Minibinder variants against a Bacteroidota Rrf2 family transcriptional regulator

The starting design is an 84-residue minibinder that lays two helices across an Rrf2 family transcriptional regulator from Bacteroidota. All structures and outcomes described here are model predictions, and none has been tested at the bench.

Target sequence: MNNVQFATYLHILVLLELNEGSLLSSSYISESININAAIVRKAVGELRQAGLVESKEGKGGGTRLSKAAKEILLSDIYKVINGVSILGKTNSPNPKCPIGKQINSHIIHLYSETEKSLVNHLQKITLEEFAGQFI

Starting design: GLLTAAETRRRTRRRMREAHRFYEGKREGYERRRAEAAARGDEERVAALEAEQARFFAKFERFIIRVRREYRRLLAEAEERERQ

Modelled complex:
Amino acid sequence: MNNVQFATYLHILVLLELNEGSLLSSSYISESININAAIVRKAVGELRQAGLVESKEGKGGGTRLSKAAKEILLSDIYKVINGVSILGKTNSPNPKCPIGKQINSHIIHLYSETEKSLVNHLQKITLEEFAGQFI
Amino acid sequence: GLLTAAETRRRTRRRMREAHRFYEGKREGYERRRAEAAARGDEERVAALEAEQARFFAKFERFIIRVRREYRRLLAEAEERERQ
Repeated sequence: MNNVQFATYLHILVLLELNEGSLLSSSYISESININAAIVRKAVGELRQAGLVESKEGKGGGTRLSKAAKEILLSDIYKVINGVSILGKTNSPNPKCPIGKQINSHIIHLYSETEKSLVNHLQKITLEEFAGQFI
Repeated sequence: GLLTAAETRRRTRRRMREAHRFYEGKREGYERRRAEAAARGDEERVAALEAEQARFFAKFERFIIRVRREYRRLLAEAEERERQ
């Protein structure tokens, strides 16, 4: 999939960590990522639903991490992504074809194993470690 | 005097909060001025305000980076003293 969801979530969380618990506005975040503030607000909502951030509404409000960056794994961020696997959707093959009727079960298994490897890699990296690269 | 690690964290958080309040006030001002210029069709003024706001953001980010660098240094020093 050619989408920026993971990069957007990670960029938001890095900003929150680097600003030491300050409530950051969607406008500030939008300026850094160079995306529309409405898109930032949607992404923040998804991160909040996942328990990674908390928000205060109204004037003077904003967003901050809901837990310490050392407790946030990059795999936790990946799990916020909605939709199909990273390798994409499957077709609806011809069920009268012997290969066509079997191929999706094998593809789905392959996608699942590949995603497990991705998650295993990401779970070794904390947000604190990743954010520490920015000086 | 010398601050503890906890005091250093609290001071930095206060500085960051104050800085972001200042940023938001400036941003609101730019947005208001741009909206006024746009309403009268002054495209040159809109572009000038956007450029000015971009320069302000860059300056603000440099300030935040400096505050964070100072914080990390002071925190490391405070933590070292607390181990001894």

On the binder's first helix, M16 rests against target N19 and E20, while H20 hydrogen-bonds to target N19 and lies against L24 and Y28. Further along, binder Y23 meets target Y28, binder E24 hydrogen-bonds to target S25, and binder R27 touches target S27.

From the second helix, binder F57, F60 and E61 gather around target Y28, with E61 hydrogen-bonding to it and F57 also reaching target E31 and S32. Binder R68, R69 and Y71 contact target L18, I135 and E20, respectively. All mutations are in the binder, and each candidate is compared with the current lead, initially the starting design.

With Y23F in the first helix, the binder is predicted to bind the target less readily. Phenylalanine still lies against target Y28, and binder Q53 gains a hydrogen bond to target E31. The tyrosine hydroxyl may suit these partly polar surroundings, but the contacts do not explain the decline.

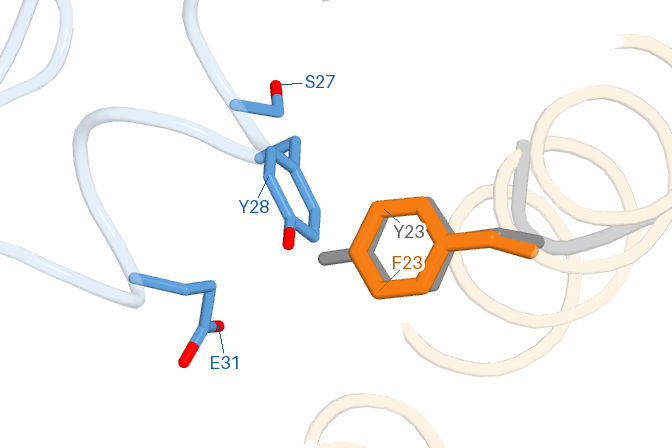
Y23F near target S27, Y28 and E31, with the old side chain in gray, the new one in orange and target residues in blue. The close-ups each come from a single predicted structure, whose polar contacts are dashed; the discussion ignores those that don't recur across predictions.

Taken alone, H20L is expected to make binding less tight than in the current lead. Leucine keeps the contacts with target L24 and Y28 but cannot hydrogen-bond to target N19, and binder E61 no longer packs against Y28. This first-helix site appears to need a polar group as well as bulk.

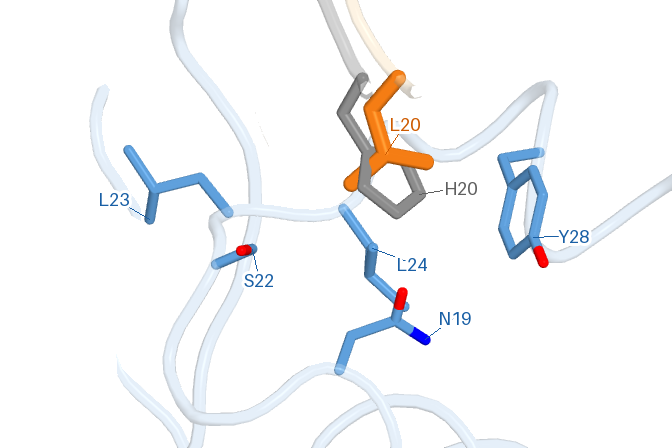
H20L among target N19, S22, L24 and Y28.

In silico, the affinity of the candidate carrying R68L and R72Q falls far below that of the current lead. In the lead's second helix, R68 touches target L18 and R72 has no consistent partner. The variant cannot be placed reliably on the target. Losing positive charge near an acidic part of the target may matter, but the two effects cannot be separated.

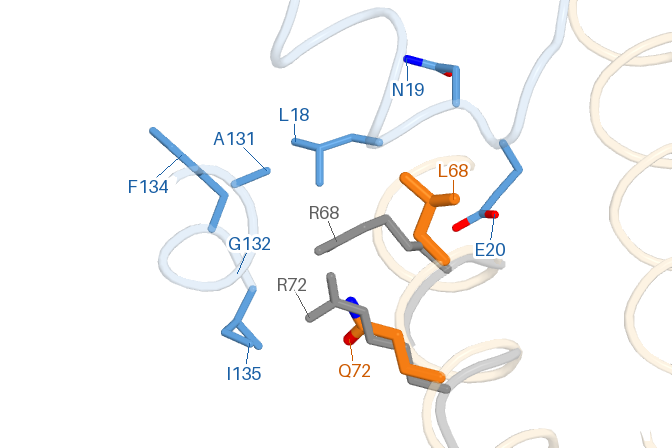
R68L and R72Q laid onto the earlier design's pose, near target L18, E20, F134 and I135.

As a variant of the current lead, F60A is predicted to be a much weaker binder. The second-helix phenylalanine sits against target Y28, and with only a methyl group in its place the model finds no convincing binding arrangement. The large ring probably provides important support for the packing around that tyrosine.

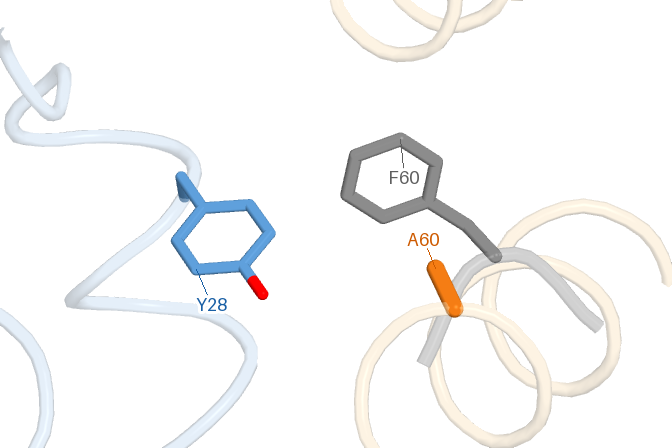
F60A beside target Y28.

Given F57N and R68W together, the binder is modelled to engage the target far less readily. Binder F57 had covered target Y28, E31 and S32, and binder R68 had met target L18, but the variant's position is too uncertain to assign new contacts. Either the loss of aromatic surface at 57 or the bulky indole at 68 could be responsible.

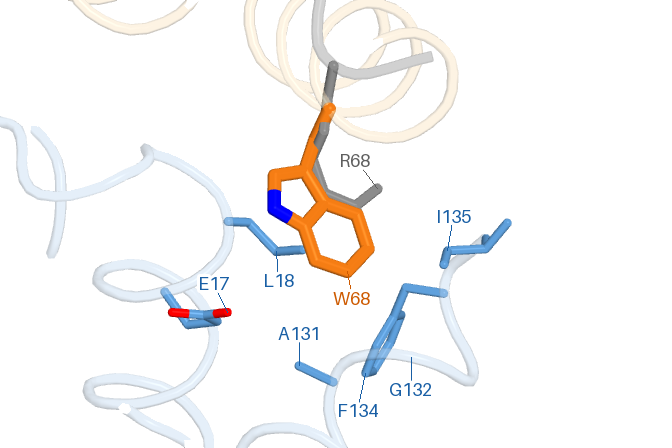
R68W near target E17, L18, F134 and I135.

By itself, R68H is predicted to give tighter binding than the current lead. Histidine keeps the contact with target L18 and adds target E17, suggesting that a compact ring fits this spot well. Elsewhere, binder R13 forms a salt bridge with target E20, and binder Y23 hydrogen-bonds to target E31. Binder E61 leaves target Y28 to bond with S32, and binder M16 loses touch with target E20. The benefit may therefore be spread across the interface. R68H is carried forward.

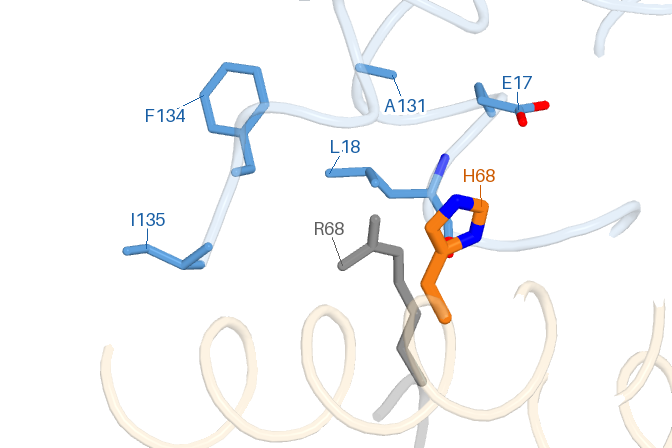
R68H with target E17, L18, F134 and I135.

Computed affinity declines relative to the current lead when M16Q and R72V are combined. Glutamine stays against target N19 and adds hydrogen bonds to the backbone of target L18 and G21. Valine, however, gives up the salt bridge that binder R72 makes with target E128 in this lead. Binder T12 and R13 also stop packing against target E20, and binder Y23 loses its bond to target E31. These losses plausibly outweigh the gains, though neither mutation is isolated.

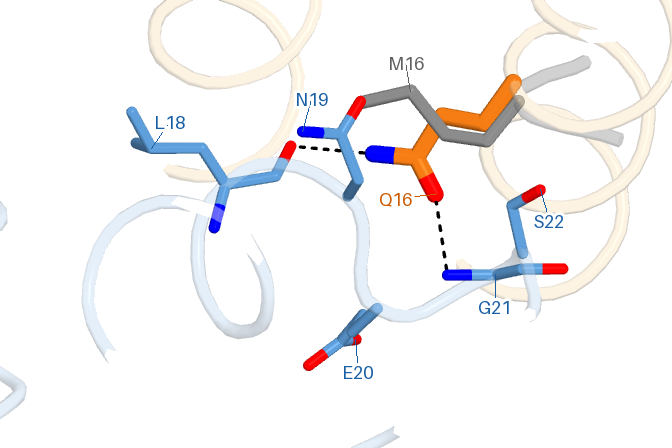
M16Q beside target L18, N19, E20 and G21.

The E61Q candidate is predicted to be about as effective a binder as the current lead. The second-helix glutamate hydrogen-bonds to target S32, whereas glutamine bonds to target Y28, and binder M16 regains contact with target E20. This looks like an even trade, with little dependence on the negative charge. The mutation is not kept.

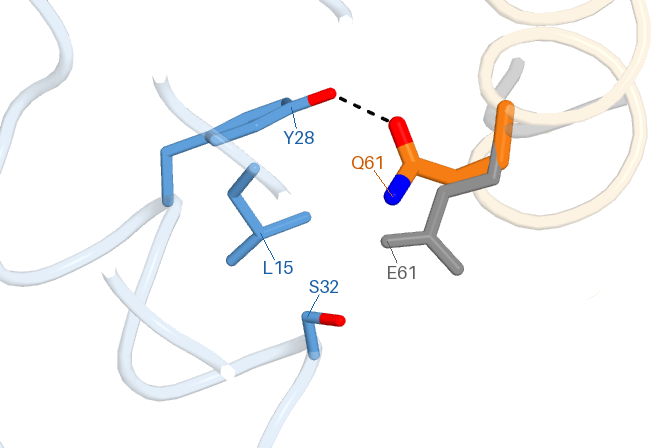
E61Q with target L15, Y28 and S32.

With R72K in the second helix, the binder is now expected to bind the target more readily. Arginine pairs with target E128, while lysine forms salt bridges with both E17 and E128 and also packs against E128. On the first helix, binder R13 picks up target G21 and binder H20 picks up target S22, although binder T12 leaves target E20. The charge is unchanged, so the shorter side chain probably places it better between the carboxylates. R72K joins R68H in the current lead.

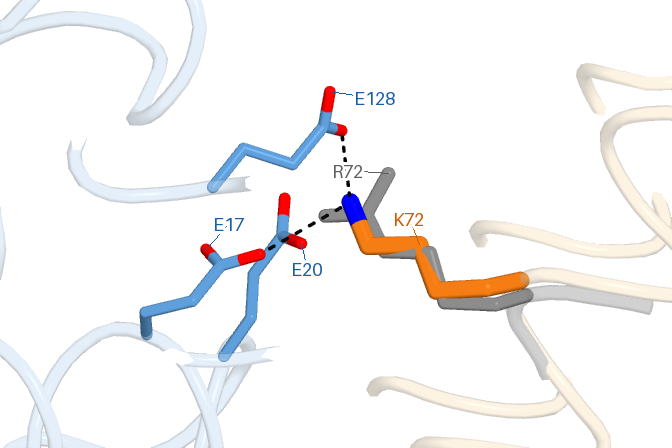
R72K near target E17, E20 and E128.

Taken alone, the I64L variant is modelled to bind far less tightly than the current lead. Isoleucine at this second-helix position rests on target L18, but leucine meets target Y28 instead. Neighbouring binder I65 loses target F134 and I135, and binder H20 loses target S22, despite new contacts from binder E24 and H68. The two side chains are isomers, so the position of the branch is the likely issue.

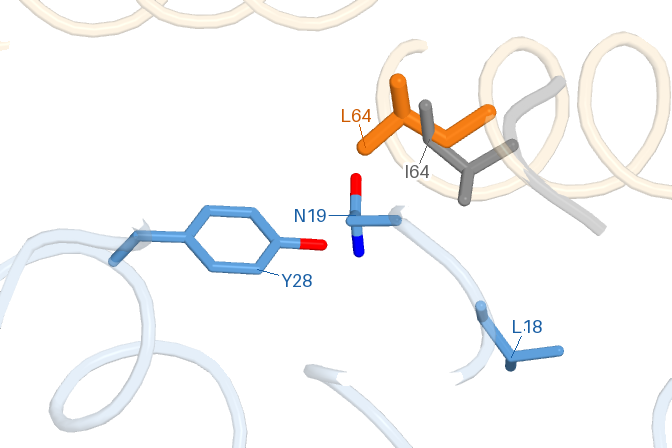
I64L among target L18, N19 and Y28.

In silico, pairing M16F with R69N lowers affinity sharply relative to the current lead. Phenylalanine keeps target N19 and adds E20, but binder R13 and H20 lose their contacts with target G21 and S22. Binder R69 had hydrogen-bonded to the backbone of target G132, whereas the shorter asparagine only grazes target F134 and I135. Both helices are affected, and the cost cannot be assigned to one mutation.

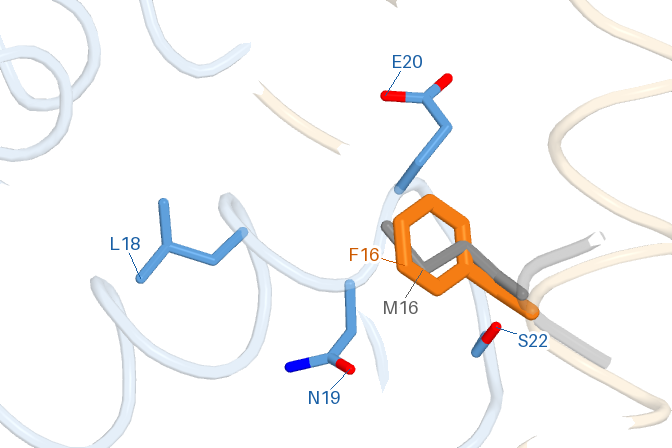
M16F near target L18, N19, E20 and S22.

As a variant of the current lead, I65Y is a weaker binder in the model. The second-helix isoleucine lies against F134 and I135 at the target's C-terminus. Tyrosine keeps both, reaches target L18 and hydrogen-bonds to the backbone of target G132 and F134. The contacts do not account for the decline, though accommodating a larger, more polar side chain may carry a cost.

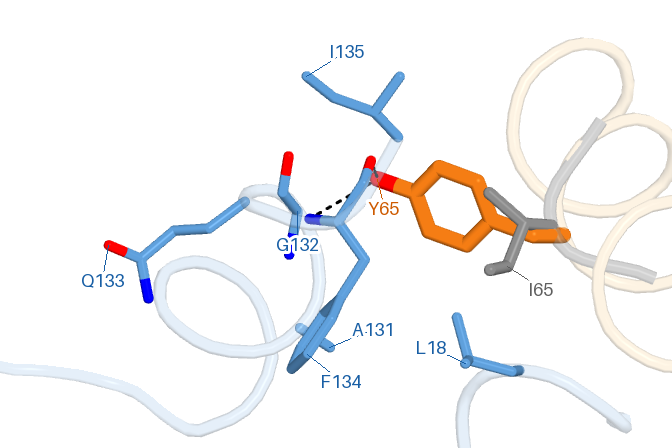
I65Y with target L18, G132, F134 and I135.

Carrying K72I, the binder is predicted to bind the target much less readily. The salt bridges to target E17 and E128 disappear, and isoleucine makes only glancing contact with target I135. Binder I64 also comes away from target L18, and the first helix loses contacts with target G21 and S22. This single mutation supports the inference that position 72 needs a positive charge facing the acidic pair.

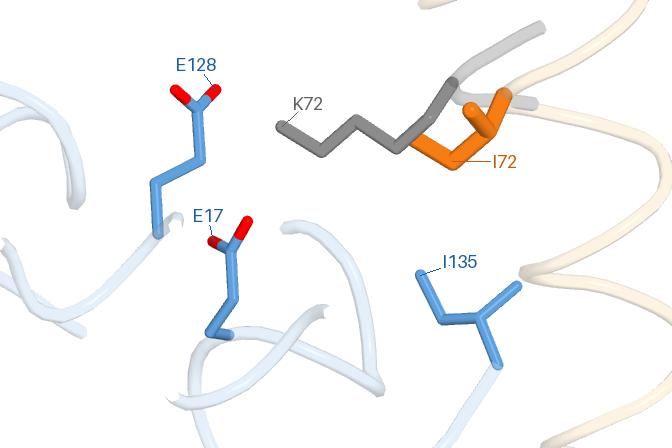
K72I near target E17, E128 and I135.

On its own, M16H is expected to leave binding far looser than in the current lead. Histidine retains methionine's contact with target N19, adds target E20 and hydrogen-bonds to its backbone, while binder H20 loses target S22. These changes hardly explain so large a drop. A flexible, nonpolar methionine may fit the edge of this target loop better than a rigid or polar side chain.

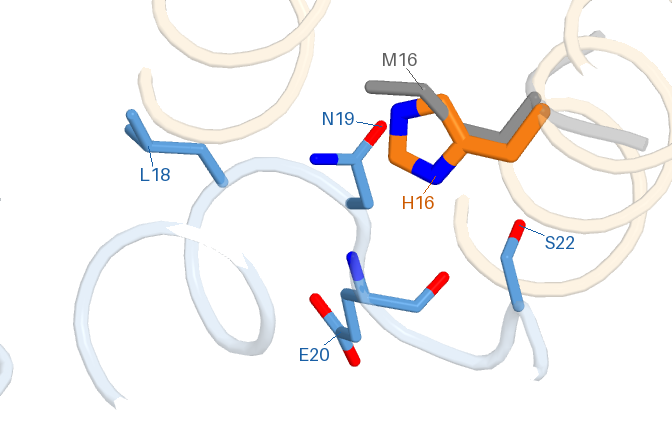
M16H beside target N19, E20 and S22.

The computed affinity of the candidate with H20Y and Y71N declines relative to the current lead. Tyrosine at 20 still covers target S22, L24 and Y28, but its hydrogen bonding goes to target S25 instead of N19. Binder position 71 only brushes target E20 before and after, and binder I64 loses target L18. Losing the N19 bond echoes H20L, although Y71N may also contribute.

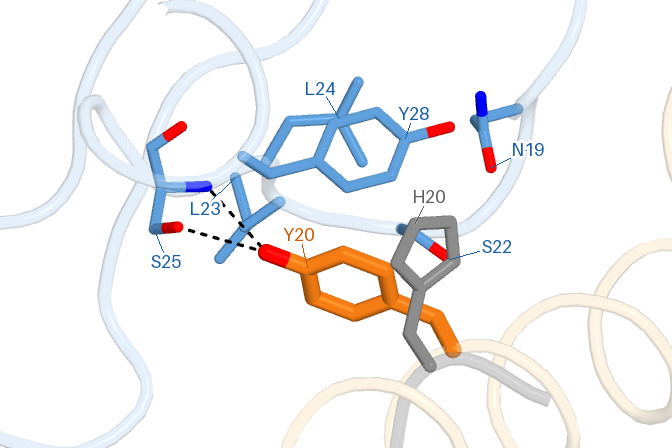
H20Y among target N19, S22, L24, S25 and Y28.

The candidate combining R13H and R27H, both on the first helix, is predicted to be a stronger binder than the current lead. Binder H13 stays against target E20 and G21, with a hydrogen bond to E20 replacing the salt bridge. Binder R27 has no lasting contact in the lead, whereas H27 hydrogen-bonds to target S27. Compact polar rings may suit both sites, but neither can take the credit alone. Both mutations are carried forward.

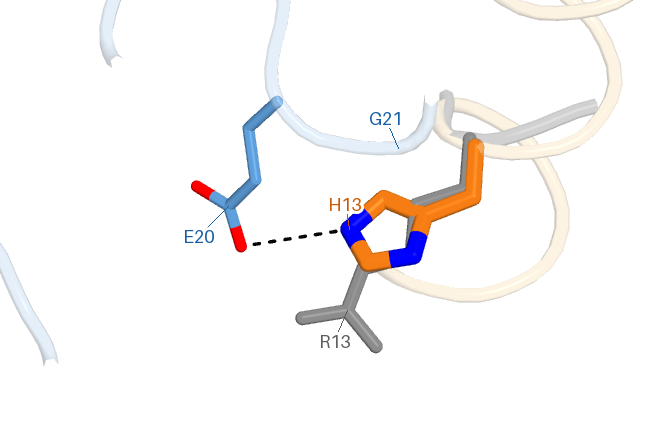
R13H beside target E20 and G21.

With H13R and H20D, the binder is now modelled to bind far less readily, and no dependable placement emerges. In the current lead, binder H13 engages target E20 and G21, while binder H20 bonds to target N19 and covers S22, L24 and Y28. Earlier leads tolerate arginine at 13, so suspicion falls on the aspartate, which removes a ring and adds negative charge near an acidic loop, though it is not tested alone.

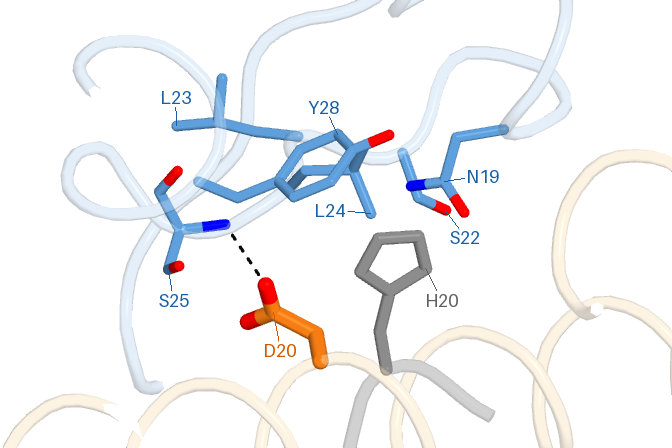
H20D with target N19, S22, L24 and Y28.

The best design overall carries R13H, R27H, R68H and R72K. It is predicted to bind far better than the starting design, and its interface is modelled with confidence.

Final design: GLLTAAETRRRTHRRMREAHRFYEGKHEGYERRRAEAAARGDEERVAALEAEQARFFAKFERFIIRVHREYKRLLAEAEERERQ

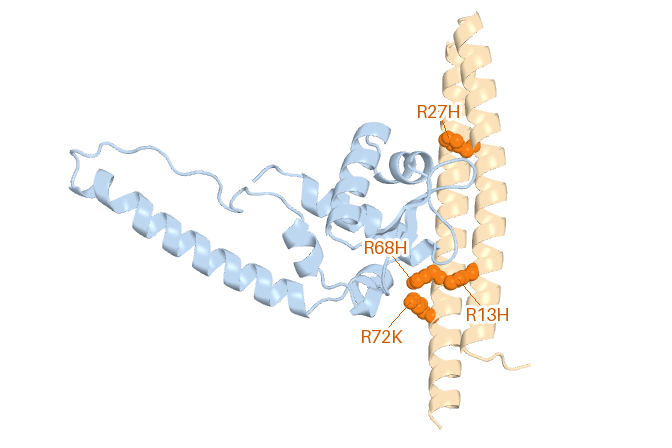
The whole final complex, with the target in pale blue, the binder in pale orange and the side chains that differ from the start as orange spheres.

The predictions favor a binder that surrounds target Y28 with rings, supplied by binder H20, Y23, F57 and F60. Histidine is preferred at 20, where it combines packing with a hydrogen bond to target N19. Tyrosine fares better than phenylalanine at 23, and position 60 appears to need its bulk. Beside this cluster, the model favors isoleucine at binder 64 against target L18, and at binder 65 against target F134 and I135.

Around that core, the predictions favor lysine at binder 72 between target E17 and E128, histidine at binder 68 against target E17 and L18, and methionine at binder 16 beside target N19. Histidines at binder 13 and 27, facing target E20 and S27, are favored as a pair, while binder 61 accepts glutamate or glutamine. The changes to avoid, on these predictions, are an uncharged residue at 72, a ring at 16, any of the tried replacements for histidine at 20, and leucine at 64 or tyrosine at 65. Added hydrogen bonds alone are a poor guide, since several candidates gain them and still lose predicted affinity.